Biochemist: The target is a YCII-related domain-containing protein from Tessaracoccus.

Target sequence: MPKYLISMYGPTAPDPTRDEGKDVEAHDAYGQQITTEGILRFACAVVDPDATVTLGNTHDHAADAEPKSSLVGVYVIEIDSMDEALAVAQRNPINEQGGYLEVREIEA

Starting minibinder sequence: LRLVTEEDAARRYLEVSGREDAAEILRELLNFFRRDFGINRIQFLENDFGDVYIKLRSKKLVIIFAVEEIPAMMRFKRLYERIFGR

Computed backbone of the complex, before any changes:
């Protein structure tokens, strides 16, 4: 059964009108749901995305002048297809919190 | 989801891996995360399918993985120790 890496990227700027405590609770609830469903294999949250260091000699981010989304977490699920993985990813509350996701099949 | 024990997680890992040293391997991995990643809270969780998960938490880090992923986590441990050992 294929595995999918799901990368979570936060909003480009903090939204001061959002309740951060409730947003964390939604992420915890989502994590519990996919664990209960038996599809989760690994998850890791990034605690301080602003402390991220970018390395690479060929990357010159023109977006240094623009707000950027930061990687805030990753997780691996095992499920029958990309379509099913996308459906699981669409349930992630980050979609309603101004973030977005990338979904990649990875080697089992 | 229900809370279970380290002994339950080791038993599950023995069941899925067939390794008689499953408890020793699990203990070694948990001690690595306590020592090198400052993990100060560990929970073991079981779902209705009998899948067992290990949840590691510190002030700065949350990691969750299924016991089937212990070999991958041990490979990470060995790589980490080679790069940052001593």
């Amino acid at each position: 059964m294929p595995k999918y890496l799901i990368s979570m990227y936060g909003p480009t700027a903090p939204d001061p009108t959002r309740d951060e405590g409730k947003d964390v609770e939604a992420h915890d609830a989502y994590g519990q749901q996919i664990t209960t469903e038996g599809i989760l294999r690994f998850a890791c949250a990034v605690v301080d995305p602003d402390a991220t260091v970018t390395l690479g000699n060929t990357h010159d981010h023109a977006a240094d002048a623009e707000p950027k989304s930061s990687l805030v977490g990753v997780y691996v699920i095992e499920i029958d297809s990309m379509d099913e993985a996308l459906a699981v990813a669409q349930r992630n509350p980050i979609n309603e919190q101004g973030g977005y996701l990338e979904v990649r099949e990875i080697e089992a | 989801l229900r809370l279970v024990t380290e002994e339950d997680a080791a038993r599950r890992y023995l069941e899925v891996s067939g390794r008689e040293d499953a408890a020793e391997i699990l203990r070694e991995l948990l001690n690595f995360f306590r020592r090198d990643f400052g993990i100060n809270r560990i929970q073991f969780l079981e779902n209705d399918f009998g899948d067992v998960y290990i949840k590691l938490r510190s002030k700065k880090l949350v990691i969750i993985f299924a016991v089937e992923e212990i070999p991958a986590m041990m490979r990470f441990k060995r790589l980490y120790e080679r790069i940052f050992g001593r």

Structural biologist: All the structures and effects we discuss come from computation, not from experiment.

Biochemist: Take the starting design as the reference. If we mutate the binder's Asn47 to Tyr, does it hold the target any differently?

Structural biologist: Yes, it is predicted to lose hold badly. Asn47, on the binder's first strand, hydrogen-bonds to the backbone of Thr35 in a target helix. With tyrosine, no reliable binding arrangement emerges, perhaps because the long ring cannot reproduce the short amide's bond.

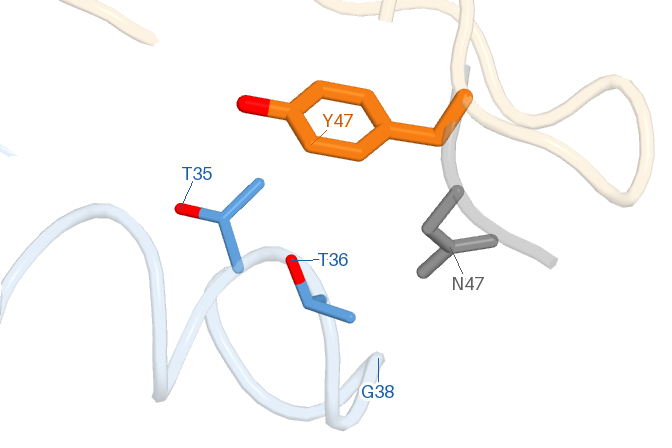
Asn47 to Tyr near the target's Thr35, Thr36 and Gly38, with the old side chain gray, the new one orange and target residues blue. Dashes in these pictures mark polar contacts in a single prediction; only those that persist from model to model count as bonds in the text.

Biochemist: Is Tyr53 to Arg a downgrade from the reference?

Structural biologist: Yes, a predicted downgrade. On the second strand, Tyr53 rests against the target's Thr35 and Leu40 and hydrogen-bonds to the Leu40 backbone. The arginine mutant cannot be placed with confidence. A long, positive side chain may suit this partly nonpolar patch poorly.

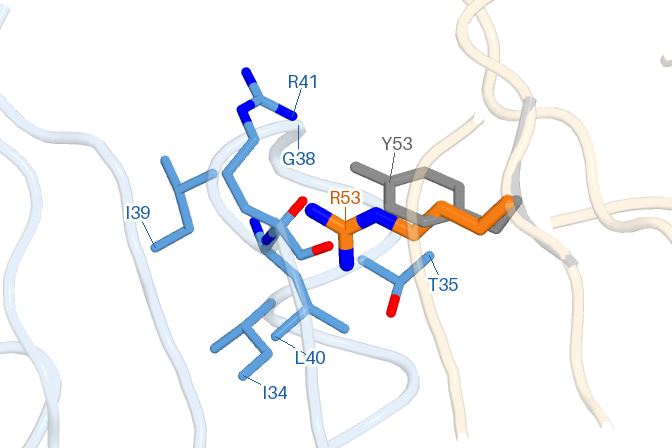
Tyr53 to Arg, superimposed on the reference pose, near the target's Thr35, Leu40 and Arg41.

Biochemist: Would combining Asp51 to Glu, Tyr53 to Asp and Ile64 to Gln improve our hit?

Structural biologist: No, it is computed to be a lateral change, so the reference stays. Either acid at 51 only grazes the target's Gly38. Asp53 keeps contact with the target's Thr35 but loses Leu40, while Gln64, on the third strand, adds a hydrogen bond to Thr35. Gain and loss may cancel, though we cannot separate them.

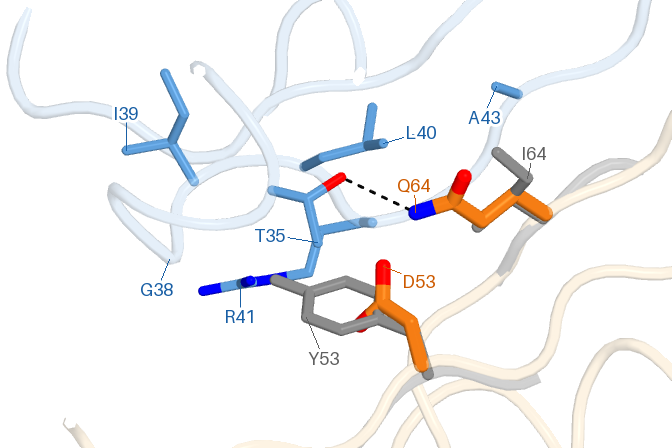
Ile64 to Gln and Tyr53 to Asp near the target's Thr35, Leu40 and Ala43.

Biochemist: Does the Val62 to Ile mutant bind less or more avidly?

Structural biologist: More avidly, by prediction, and it becomes the reference. Position 62 lies on the third strand, which pairs with a target strand. Isoleucine keeps the backbone hydrogen bond to the target's Ala45 and also reaches Val47. Its extra carbon probably adds nonpolar contact while preserving the beta-branched shape that strands favor.

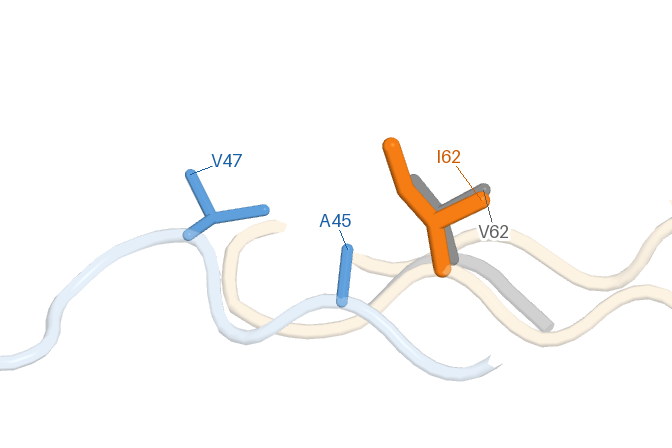
Val62 to Ile beside the target's Ala45 and Val47.

Biochemist: Do Asp51 to Asn, Leu61 to Tyr and Ile63 to Val together change the hold?

Structural biologist: Yes, the modelled hold is far weaker. Position 51 remains peripheral. On the third strand, Tyr61 loses leucine's light contacts with the target's Cys44 and Ala45, and the shorter Val63 keeps Phe42 but no longer reaches Cys44. The binder's Lys60 also loses its backbone bond to the target's Val47. No single mutation can be blamed.

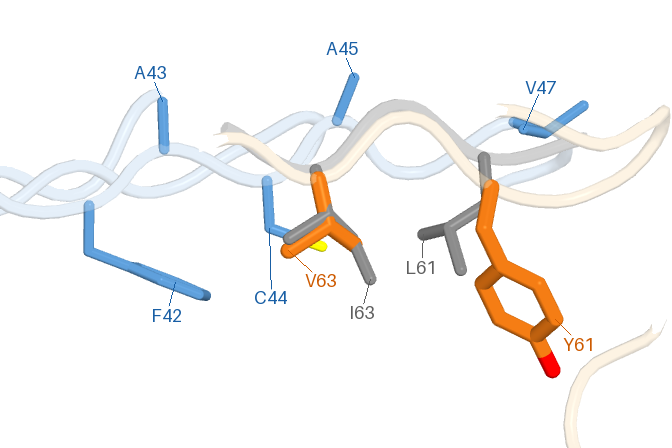
Ile63 to Val and Leu61 to Tyr along the target's Phe42, Cys44, Ala45 and Val47.

Biochemist: Should we count Ile63 to Phe as a downgrade?

Structural biologist: Yes, a large one in the predictions. Both side chains lie against the target's Phe42 and Cys44, but the Lys60 backbone bond disappears, as does a salt bridge from the binder's Glu69 to the target's Arg41. In this background, the larger ring may unsettle its neighbors.

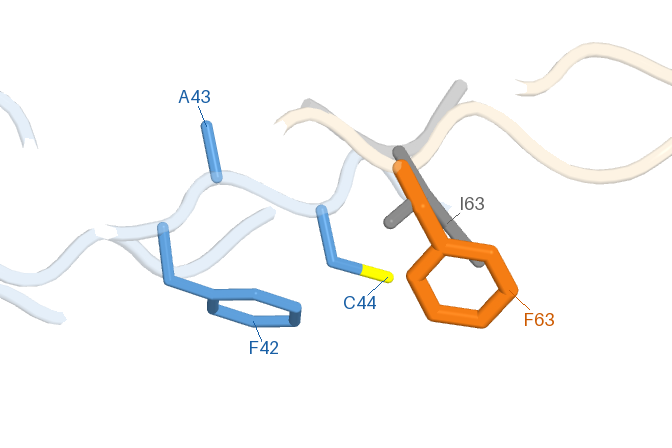
Ile63 to Phe beside the target's Phe42 and Cys44.

Biochemist: Would Ile64 to His improve on the reference?

Structural biologist: No, it is a predicted setback. Histidine keeps the backbone bond to the target's Ala43 and adds packing against Thr35 and Leu40. The contacts do not explain the loss.

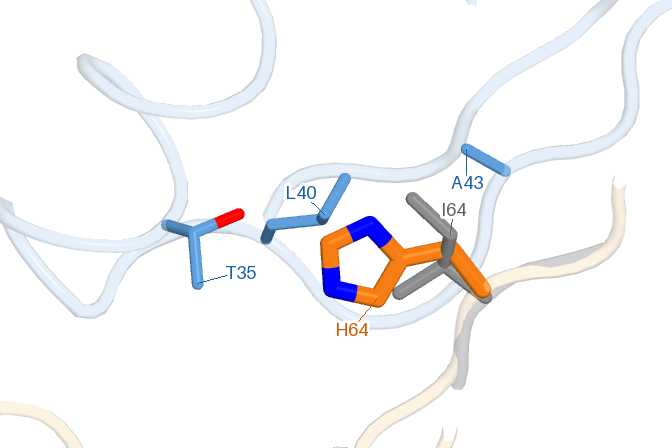
Ile64 to His near the target's Thr35, Leu40 and Ala43.

Biochemist: Is Glu69 to Tyr expected to bind less or more avidly?

Structural biologist: Far less avidly, as modelled. Glu69, on the binder's third helix, forms that salt bridge with the target's Arg41. Tyrosine lies against Arg41 and Phe42, and the binder's Ala66 gains contact with Arg41, but the charge pairing is gone. Extra packing apparently cannot replace it.

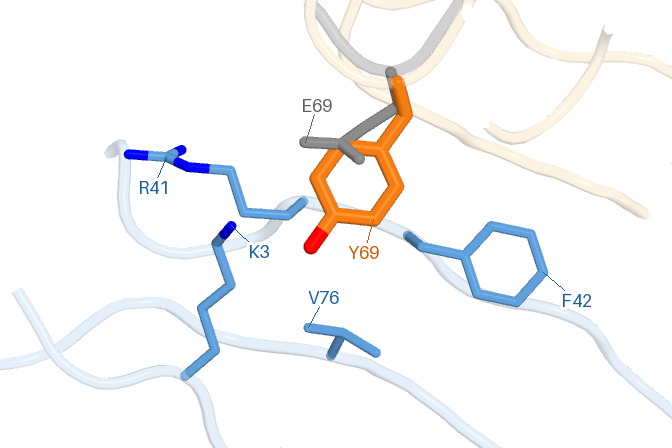
Glu69 to Tyr near the target's Lys3, Arg41 and Phe42.

Biochemist: With Leu61 to Pro, does the binder hold on any differently?

Structural biologist: Yes, it is computed to hold less well. Leucine brushes the target's Cys44, Ala45 and Val47; proline brushes only Ala45. Although Ala66 again gains contact with the target's Arg41, the Lys60 backbone bond is lost. Proline's constrained backbone probably distorts this end of the strand.

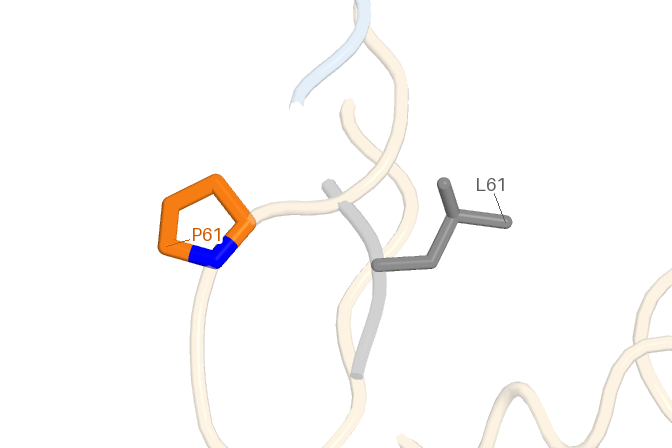
Leu61 to Pro, with the old binder superimposed on the new pose and no target residue close enough to draw.

Biochemist: Is Ala66 to Ile a step down?

Structural biologist: No, a predicted upgrade, and we carry it forward. At the other end of the third strand, isoleucine keeps alanine's backbone bond to the target's Arg41 and also packs against that residue. Arginine's hydrocarbon stem plausibly makes a good partner for a branched, nonpolar group. The binder's Leu61 also settles against the target's Cys44.

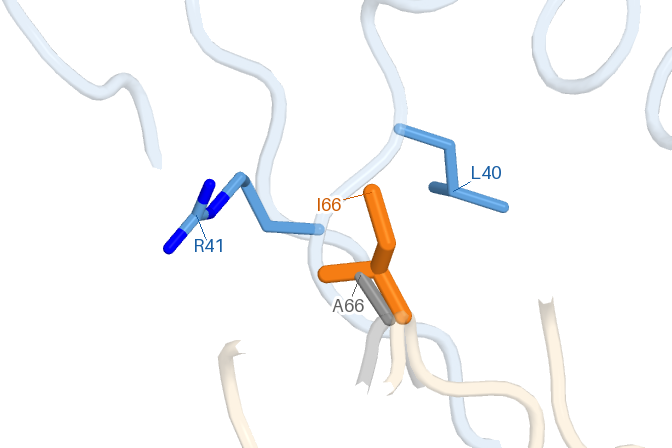
Ala66 to Ile beside the target's Leu40 and Arg41.

Biochemist: On this new reference, would Ile64 to His improve our hit?

Structural biologist: No, the computed change is lateral, and we keep isoleucine. Histidine again retains the Ala43 bond and contacts the target's Thr35 and Leu40, now with a hydrogen bond to Thr35. However, Leu61 loses its packing on the target's Cys44, which may offset the gain.

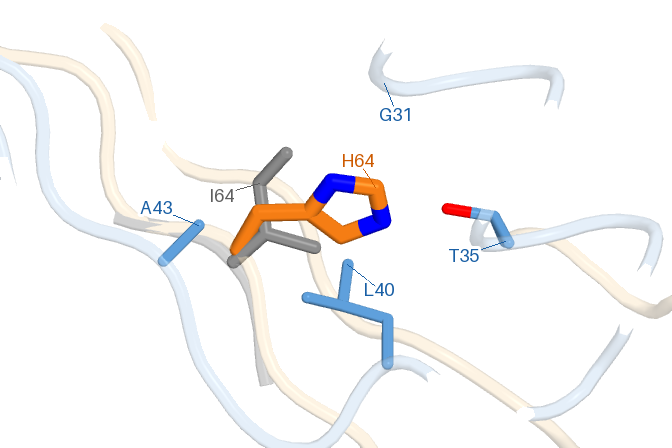
Ile64 to His near the target's Gly31, Thr35, Leu40 and Ala43.

Biochemist: Does Phe49 to Lys bind less or more avidly?

Structural biologist: About equally in the predictions, so it is not kept. This loop residue only skims the target's Thr36, Glu37 and Gly38. Lysine skims Thr36 and Glu37 without forming a salt bridge, so the position seems to contribute little either way.

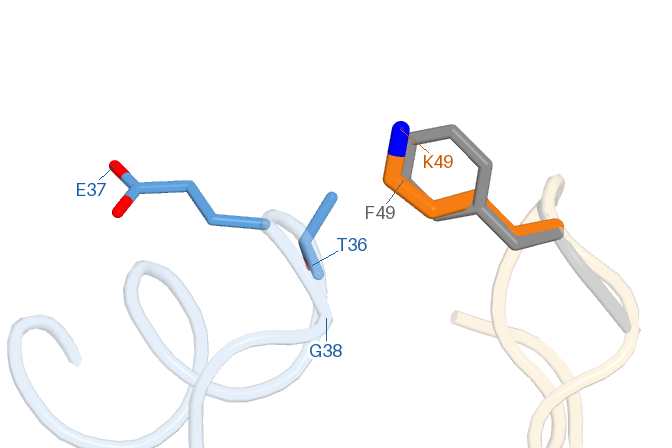
Phe49 to Lys near the target's Thr36, Glu37 and Gly38.

Biochemist: What happens to the hold with Ile62 to Pro, Ile64 to Gln and Glu68 to Asp?

Structural biologist: It is predicted to weaken. Proline has no backbone NH to donate, and both the bond from position 62 to the target's Ala45 and the Lys60 bond vanish. Gln64 adds a hydrogen bond to the target's Thr35 and contact with Leu40, Ile63 gains Phe42, and position 68 stays marginal. Broken strand pairing is the likeliest cause, though it is not isolated.

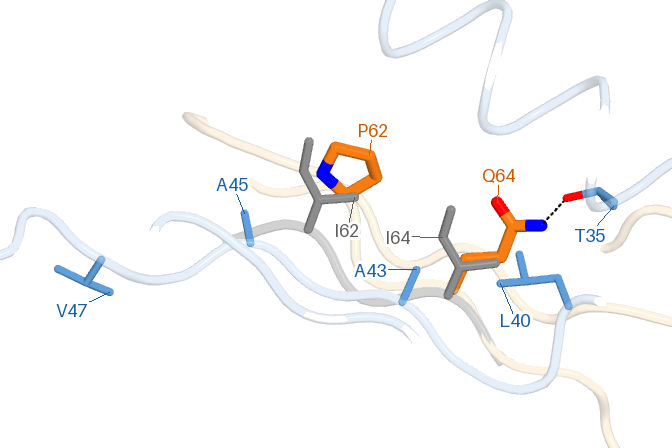
Ile64 to Gln and Ile62 to Pro near the target's Thr35, Leu40, Ala43 and Ala45.

Biochemist: Is the mutant with Leu1 to Tyr, Phe65 to Glu and Met73 to Gln a downgrade?

Structural biologist: Yes, a severe one by computation, with no trustworthy pose. In the reference, the terminal Leu1 contacts the target's Gln32 and Thr35, while Phe65 on the third strand and Met73 on the third helix cover the target's Phe42. Polar replacements probably suit that ring poorly, but Tyr1 may contribute too.

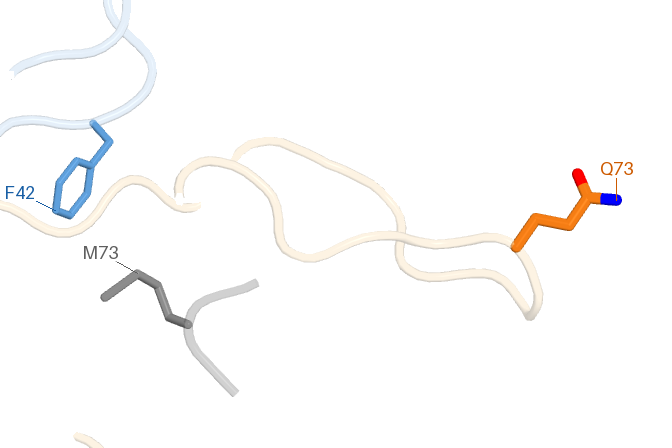
Met73 to Gln, superimposed on the reference pose, beside the target's Phe42.

Biochemist: Would Asn47 to Ser, Glu69 to Asp and Met73 to Phe make a better hit?

Structural biologist: No, the prediction is a major setback. The binder sits differently, and none of the new residues keeps a stable contact. Gone are their links to the target's Thr35 backbone, to Lys3 and Arg41, and to Phe42, respectively. Serine and aspartate may be too short, but the shifted pose obscures individual effects.

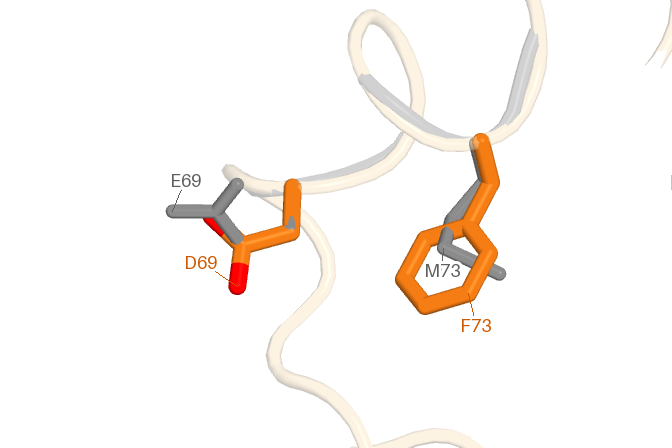
Glu69 to Asp and Met73 to Phe, with the old binder superimposed on the new pose and no target residue close enough to draw.

Biochemist: With Asp36 to Asn, Ile63 to Phe and Ile64 to His, is binding less or more avid?

Structural biologist: More avid, as modelled, and this mutant becomes the reference. Position 36, on the second helix, makes no lasting target contact with either residue. Phe63 covers the target's Phe42 and Cys44, where isoleucine in this background reaches only Cys44. His64 packs against the target's Thr35 and Leu40 and hydrogen-bonds to Thr35, while Leu61 shifts from Cys44 to Val46. Neither Phe63 nor His64 helps alone in earlier backgrounds, so the credit belongs to the combination in this setting.

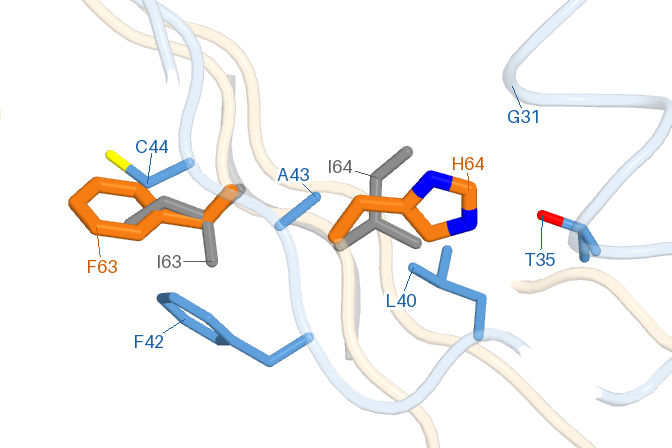
Ile64 to His and Ile63 to Phe near the target's Thr35, Leu40, Phe42 and Cys44.

Biochemist: Does Glu68 to Ala alter the hold?

Structural biologist: Not really; the predicted hold is much the same, and the reference stands. Either residue at this third-helix position only grazes the target's Arg41, so this charge seems dispensable, unlike that of Glu69. The binder's Phe49 gains contact with the target's Gly38, to no evident benefit.

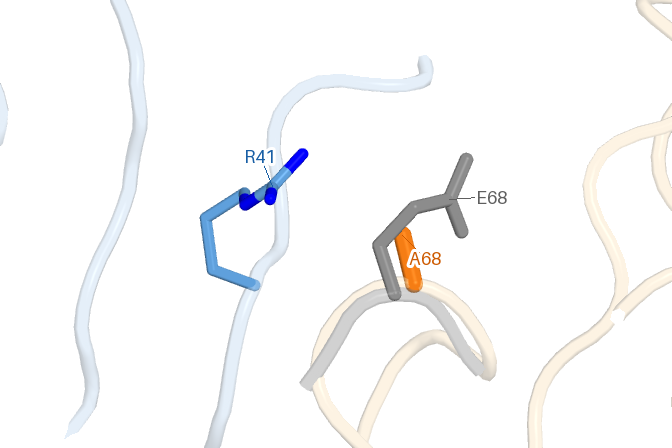
Glu68 to Ala near the target's Arg41.

Biochemist: Is Arg57 to His a downgrade?

Structural biologist: No, essentially a lateral move in the predictions, and it is not adopted. Arg57, on the second strand, scarcely meets the target's Asp28, so histidine probably gives up little by losing touch. Phe49 meanwhile gains contact with the target's Glu37.

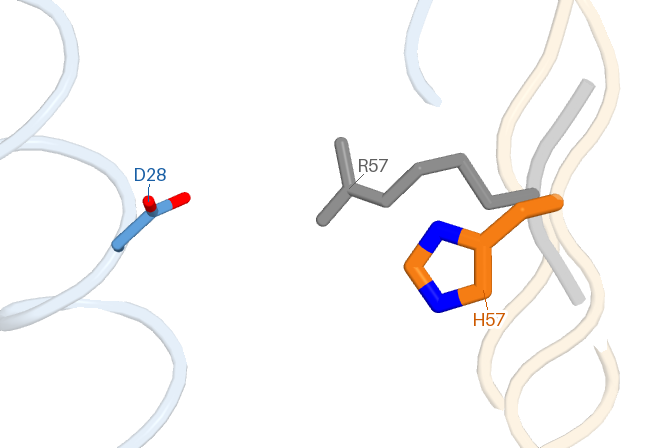
Arg57 to His near the target's Asp28.

Biochemist: Would Lys59 to Ala, Leu61 to Arg and Phe63 to Asp improve our hit?

Structural biologist: No, they are computed to set it far back. Ala59, in a loop, loses light contacts with the target's Val47 and Asp48. Arg61 trades Val46 for Ala45 and Val47, and Asp63 gives up Phe42 while hydrogen-bonding to the Ala45 backbone. The binder's Lys60 and Ile62 both lose their backbone bonds. Charges on this nonpolar stretch may disrupt the pairing, though the mutations cannot be separated.

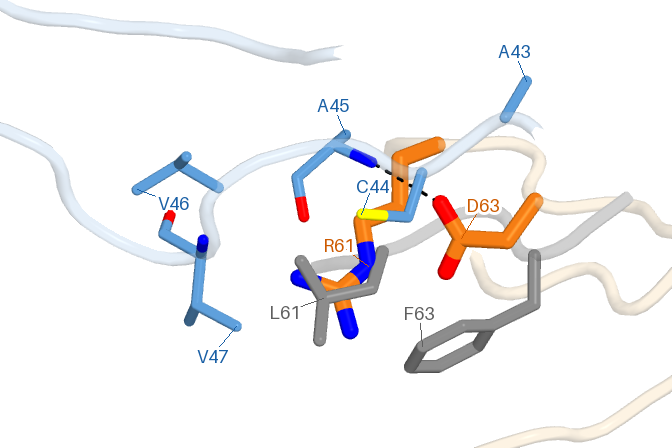
Leu61 to Arg and Phe63 to Asp, with the old binder superimposed on the new pose, along the target's Ala43 through Val47.

Biochemist: Which design comes out best overall?

Structural biologist: The one carrying Asp36 to Asn, Val62 to Ile, Ile63 to Phe, Ile64 to His and Ala66 to Ile. It is predicted to bind far better than the start, with a confidently modelled interface.

Its sequence is: LRLVTEEDAARRYLEVSGREDAAEILRELLNFFRRNFGINRIQFLENDFGDVYIKLRSKKLIFHFIVEEIPAMMRFKRLYERIFGR

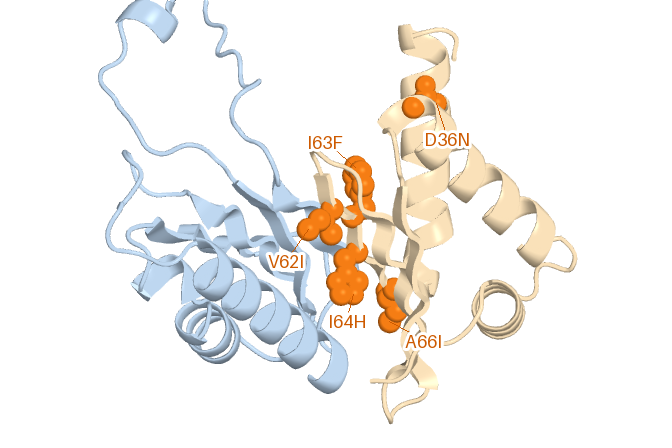
The whole final complex, with the target pale blue, the binder pale orange and side chains that differ from the start as orange spheres.

Biochemist: So what does this target want from a binder?

Structural biologist: The predictions favor strand pairing, with the backbones of binder residues 60, 62, 64 and 66 bonded to the target's Val47, Ala45, Ala43 and Arg41. Branched, nonpolar isoleucines suit 62 and 66. The target's Phe42 is best covered by hydrophobic side chains, here Phe63, Phe65 and Met73, with Leu61 against the target's Val46.

Around the target's Thr35 and Leu40, they favor packing combined with hydrogen bonds, supplied by the binder's Leu1, Asn47, Tyr53 and His64. Phe63 and His64 are favored only as part of their combination. Position 69 wants a glutamate that can reach the target's Arg41, while 49, 57 and 68 appear tolerant.

The predictions argue against proline in the pairing strand, tyrosine at 47 or 69, and arginine at 53. Less certainly, because those mutations come in groups, they also disfavor charged or polar groups facing the target's Phe42.